Varying a nanobody against plant LSm8

The target is U6 snRNA-associated Sm-like protein LSm8, from flowering plants (Mesangiospermae).

Target sequence: MASGGPALESLVNQVISVITNDGRNIVGTLRGFDQATNIILDESHERVYSTKEGVQQLVLGLYIIRGDNISVVGEVDEDLDARLDLSKLRAHPLKPVIH

The site spans strands and neighbouring loops, mixing hydrophobic and charged side chains.

Starting nanobody: EVQLVESGGGLVQPGGSLTLSCAASGFTVSDYAMAWYRQAPGKKRELVAGILTDGYTFYMDSVKGRFTISRDNAKNSVYLQMNSLRAEDTAVYYCARIKDDFRLSPPYAFSWGQGTLVTVSS

Numbering runs sequentially along each chain, without an antibody scheme, and residues belong to the nanobody unless labelled as the target's. At the start, the nanobody's CDR2 loop meets target I40, I64 and R66, its CDR3 loop lies along target L62 to I64, and its framework adds further contacts. All structures and binding outcomes here are computed predictions, not measurements.

Problem: What happens with Y56F in CDR2 plus F102L and R103P in CDR3?

Solution: The variant is a poorer predicted binder and is dropped. Y56 rested against target R66, and F102 and R103 against target Y63, but no reliable pose now emerges. Proline may distort the backbone beside the hydrogen bond from position 102 to target I64.

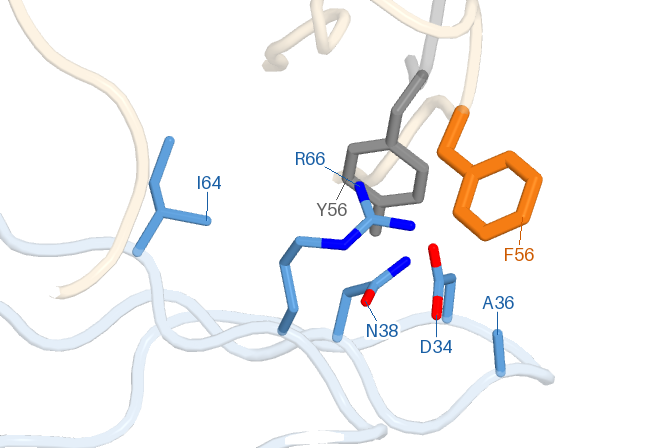
Y56F near target D34, N38, I64 and R66, with the old side chain gray, the new one orange and target residues blue. In every panel, a dashed line is a polar contact in that particular model; the text counts only contacts that most of the models share.

Problem: How does the starting design respond to D54N, Y56E and R103Y?

Solution: The modelled interface deteriorates sharply, leaving the pose uncertain. D54 formed a salt bridge with target R66, which neutral asparagine cannot do. That is a plausible cause, though this round also alters side chains that lay against target R66 and Y63.

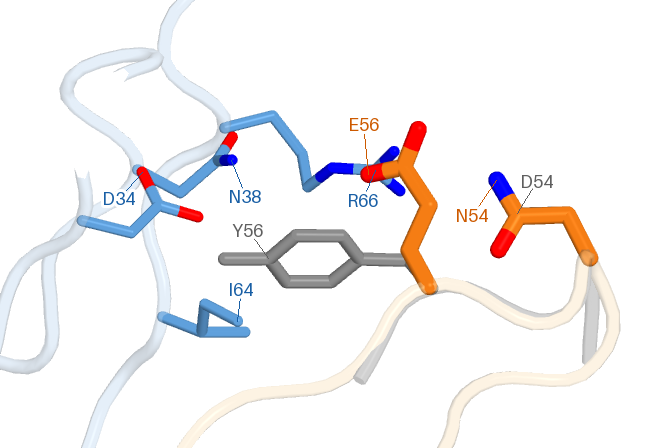
Y56E and D54N, overlaid on the earlier pose, near target D34 and R66.

Problem: What about the smaller side chains of L52S, F102A and R103S?

Solution: They are predicted to be harmful as a set. L52 leaned on target R66 and the other two on target Y63. Shortening all three probably sacrifices packing, but there is no dependable pose to check.

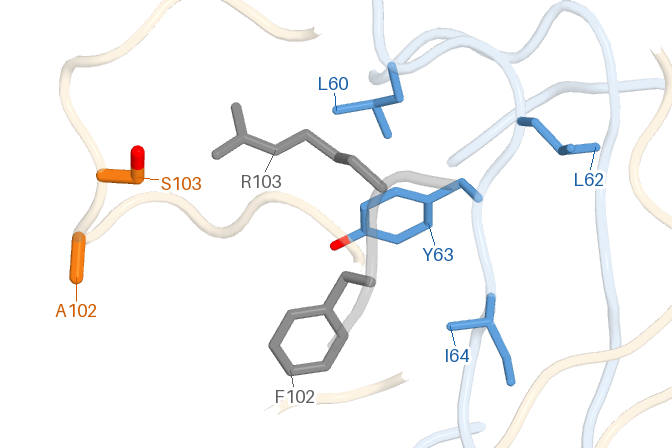
F102A and R103S, overlaid on the earlier pose, near target Y63 and I64.

Problem: How does Y56F fare alongside F102D?

Solution: Predicted binding is poorer, so the start remains the best design so far. Position 56 loses a hydroxyl near target R66, and a charge replaces the ring against target Y63. With the new pose unresolved, neither can be singled out.

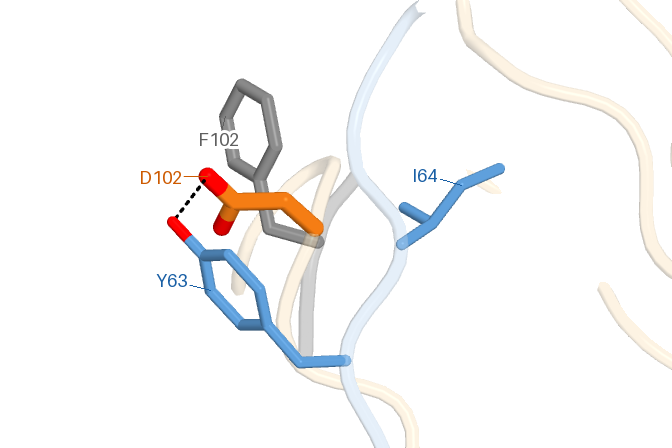
F102D beside target Y63 and I64.

Problem: What do I98L and S105G do in CDR3?

Solution: The modelled interface improves, and both are carried forward. Position 98 has no steady target contact either way, and glycine gives up serine's hydrogen bond to the backbone of target L62. However, L104 gains packing against target I40, perhaps because the loop settles differently.

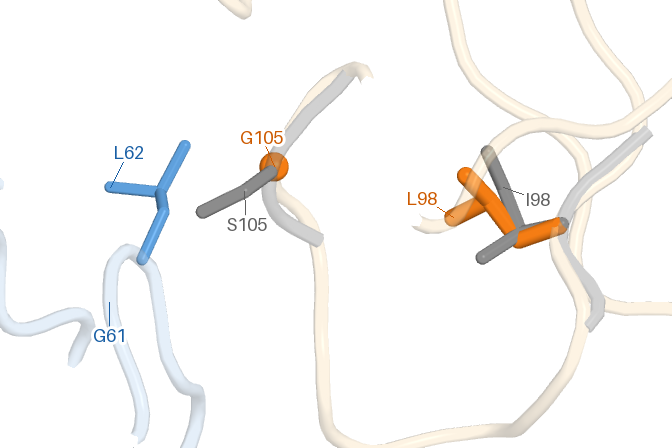
S105G and I98L, with target G61 and L62.

Problem: Do Y59F in CDR2 and Y108Q in CDR3 make a difference?

Solution: They are predicted to be harmless but no help, and are not kept. Y59 only grazed target G32, F33 and I40, and Y108 target L60, so there was probably little to lose. D61 also loses its contacts with target V12 and R31, without evident cost.

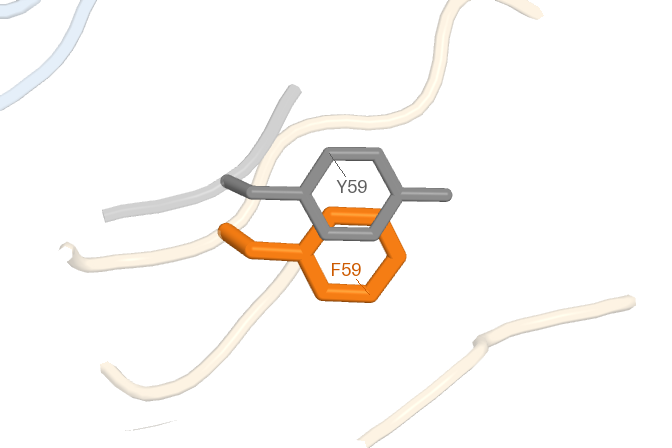
Y59F, with no target residue close enough to draw.

Problem: What follows from D54S, F102N and L104P?

Solution: This is a far poorer predicted binder, with no trustworthy pose. Serine cannot keep the salt bridge to target R66, and asparagine removes the ring beside target Y63. L104 touched target I40, L62 and I64 and paired its backbone with target L62, an arrangement that proline, lacking an amide hydrogen, may disrupt.

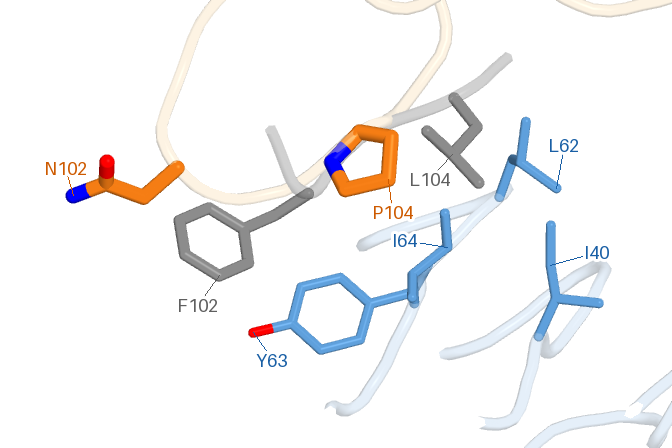
L104P and F102N near target I40, L62, Y63 and I64.

Problem: Where do F102G, G105S and F110V take CDR3?

Solution: Together they are predicted to be helpful, giving the new best design so far. G102 loses packing against target Y63 but keeps the backbone hydrogen bond to target I64. S105 regains its bond to target L62, R103 reaches target L60, and position 110 still has no steady contact. These gains may outweigh the missing ring and the framework's lost packing against target V12, R31 and I40.

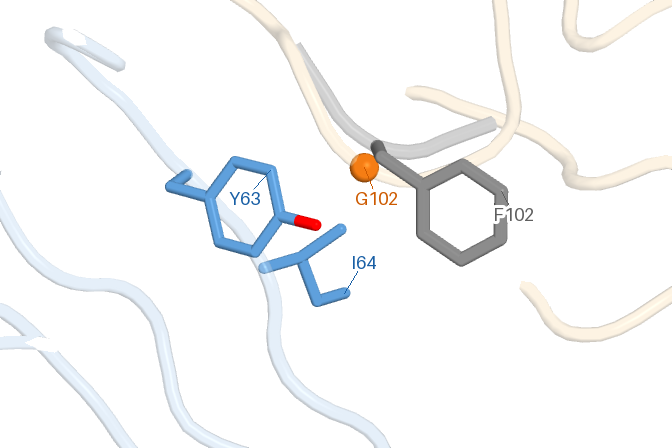
F102G beside target Y63 and I64.

Problem: What is the effect of L52Q, D101Q and S105I?

Solution: The modelled interface deteriorates greatly. Q52 trades packing against target I64 and R66 for a hydrogen bond to that arginine, while position 101 still just brushes target I64. I105 rests on target G61 and L62 but cannot make serine's hydrogen bond, and R103 leaves target L60. The new contacts apparently fail to repay the losses.

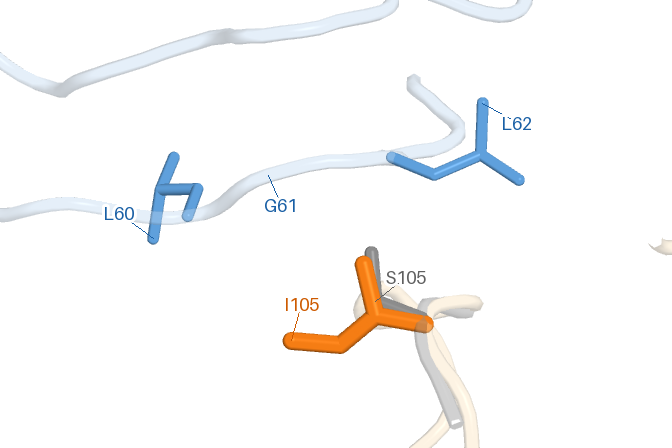
S105I beside target L60, G61 and L62.

Problem: How do D101T, L104I and S105Y work out?

Solution: They are predicted to be very harmful, and the nanobody cannot be placed with confidence. D101 hardly touched the target, so suspicion falls on the two positions bonded to target L62. Isoleucine branches close to the backbone, and tyrosine may be too bulky for serine's spot.

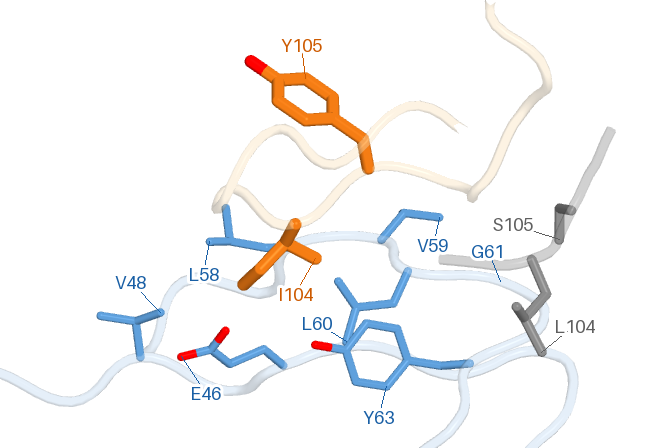
L104I and S105Y, overlaid on the earlier pose, near target L60, G61 and Y63.

Problem: What comes of Y56T, G102F and R103Y?

Solution: The result is a better predicted binder, and all three are kept. Y56 had bonded to target D34 and lain against target N38, I64 and R66, whereas the smaller threonine hydrogen bonds to that arginine. F102 restores packing against target Y63, and Y103 covers target L60 and Y63 as arginine did. Framework M60 and D61 also recover their packing. Two rings plausibly suit this largely nonpolar patch, though no replacement can take the credit alone.

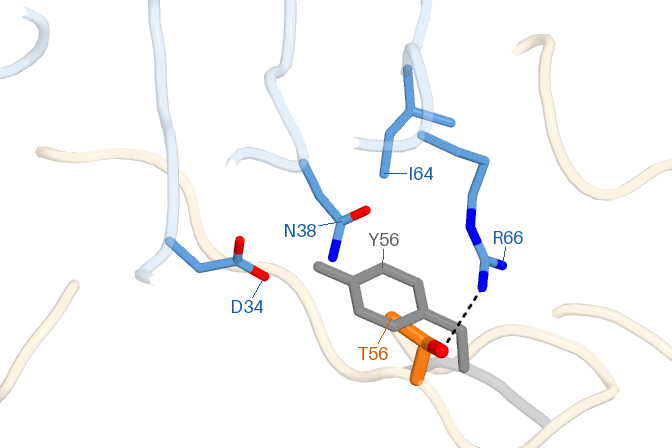
Y56T among target D34, N38, I64 and R66.

Problem: What if those rings change, through F102D and Y103M?

Solution: Predicted binding is poorer. D102 keeps the old contacts and adds a hydrogen bond to target Y63, while M103 still meets target L60 and Y63. The cost may lie in partly burying a charge, or in L104 slipping off target I40.

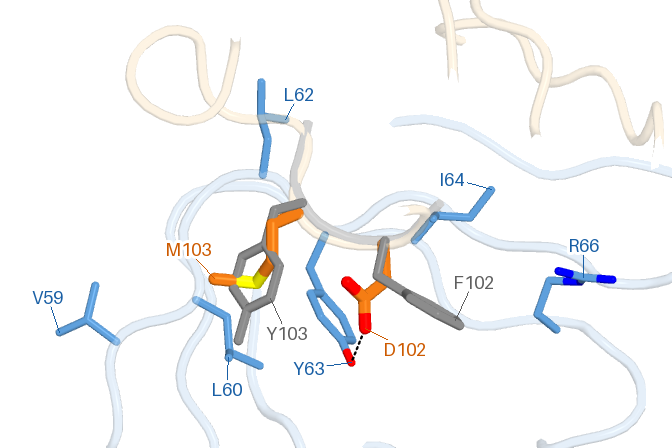
F102D and Y103M near target L60, Y63 and I64.

Problem: How do D54S, F102T and Y103R compare with the best design so far?

Solution: They make a much poorer predicted binder. The salt bridge to target R66 dwindles to a faint touch, and L52 loses that arginine too, probably a substantial part of the cost. T102 holds the old contacts, but R103 misses target L60 and L104 leaves target I40.

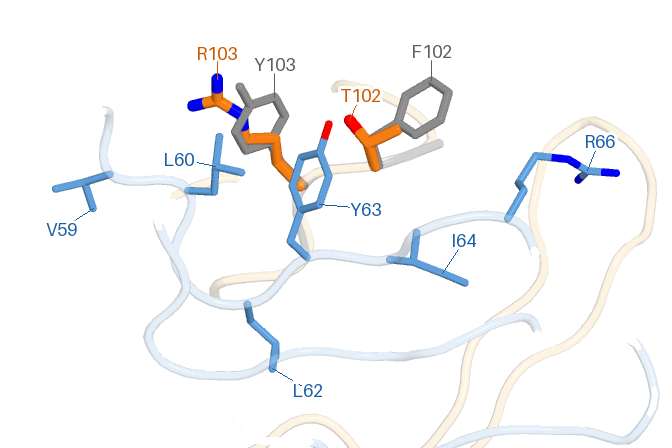
F102T and Y103R near target L60, Y63 and I64.

Problem: What does a round with D101E and F102L bring?

Solution: The modelled interface deteriorates. Position 101 remains marginal, and L102 keeps its contacts while adding packing against target I64, so local contacts do not explain the result. Further away, L52 and T56 lose target R66, and L104 loses target I40.

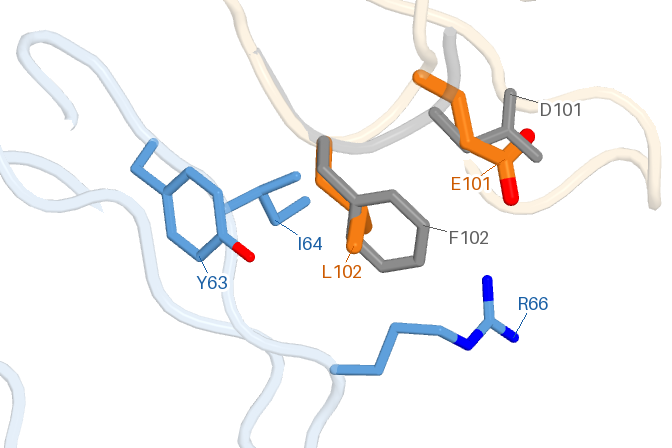
F102L and D101E near target Y63, I64 and R66.

Problem: How does the design take F58Y, Y103F and S105R?

Solution: The trio is predicted to be strongly harmful, with no clear pose. F58 in CDR2 sat against target I40 and I64, hydrophobic side chains that may not welcome a hydroxyl. Position 103 loses its hydroxyl near target L60 and Y63, and arginine may crowd the place where serine bonded to target L62.

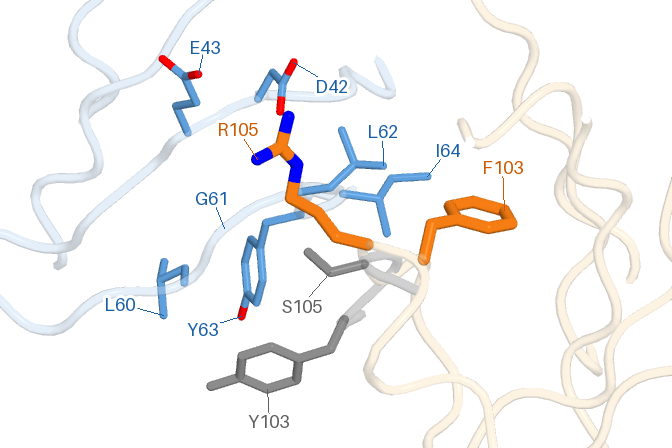
S105R and Y103F, overlaid on the earlier pose, near target L60, L62 and Y63.

Problem: And if F58Y comes with D54K and S105P?

Solution: Predicted binding is again far poorer, and the pose uncertain. Lysine puts a positive charge where aspartate paired with target R66, which likely causes repulsion. Proline removes the hydroxyl that bonded to target L62, and the share due to F58Y stays unknown.

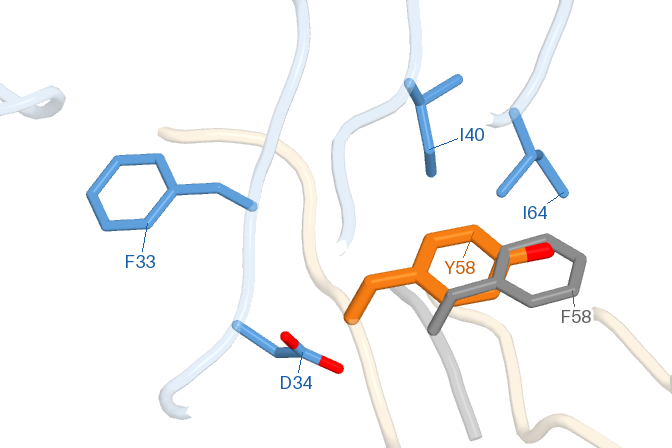
F58Y near target F33, D34, I40 and I64.

Problem: What do L52D and Y59W do in CDR2?

Solution: The modelled interface deteriorates severely, and no convincing pose remains. Aspartate might seem a natural partner for target R66, but it removes leucine's packing there and adds a negative charge near D54. Tryptophan may also be too large where Y59 skimmed target G32, F33 and I40.

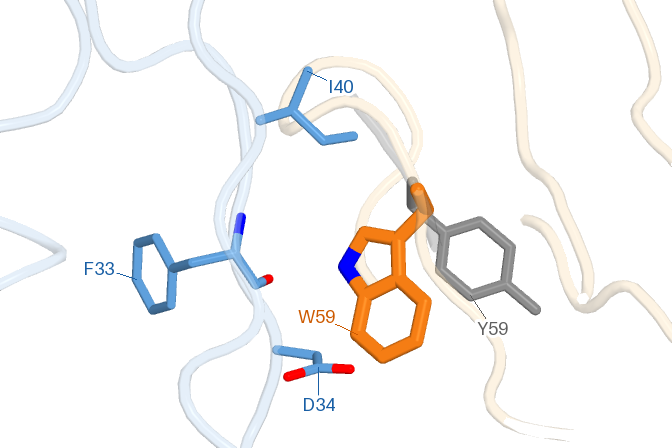
Y59W near target F33, D34 and I40.

The best design overall comes from the eleventh round. It differs from the start by Y56T, I98L, R103Y and F110V, and is a far better predicted binder with a confidently modelled interface.

Final nanobody: EVQLVESGGGLVQPGGSLTLSCAASGFTVSDYAMAWYRQAPGKKRELVAGILTDGTTFYMDSVKGRFTISRDNAKNSVYLQMNSLRAEDTAVYYCARLKDDFYLSPPYAVSWGQGTLVTVSS

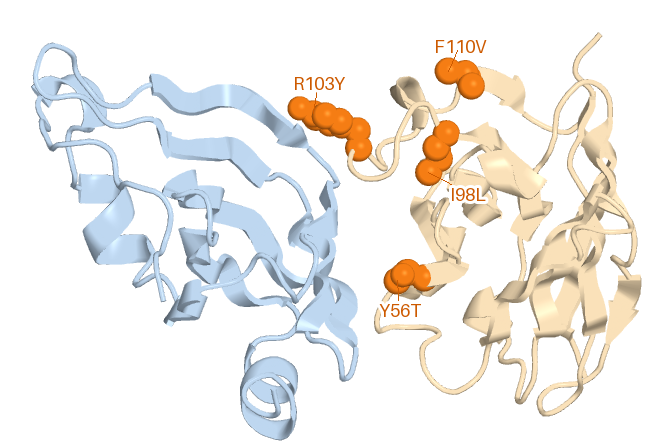
The final complex, with the target pale blue, the nanobody pale orange and side chains that differ from the start as orange spheres.

The predictions favor a CDR3 that pairs its backbone with target L62 and I64, through positions 104 and 102 respectively. The preferred side chains are aromatic at 102 and 103 against target Y63, leucine at 104 against target I40, L62 and I64, and small at 105, where serine can bond to the target backbone. Glycine appears in improved designs at both 102 and 105, so neither the ring nor the hydroxyl looks indispensable.

In CDR2, the predictions favor surrounding target R66 with hydrophobic L52, acidic D54 and small, polar T56, while F58 covers target I40 and I64. Framework L47 and M60 add nonpolar packing, and D61 and K64 bond to the backbone of target R31 and F33. Because replacements always came in groups, the warnings are inferences: avoid losing the negative charge at 54, adding polarity at 52 or 58, putting bulk at 105, or placing proline at 103 to 105.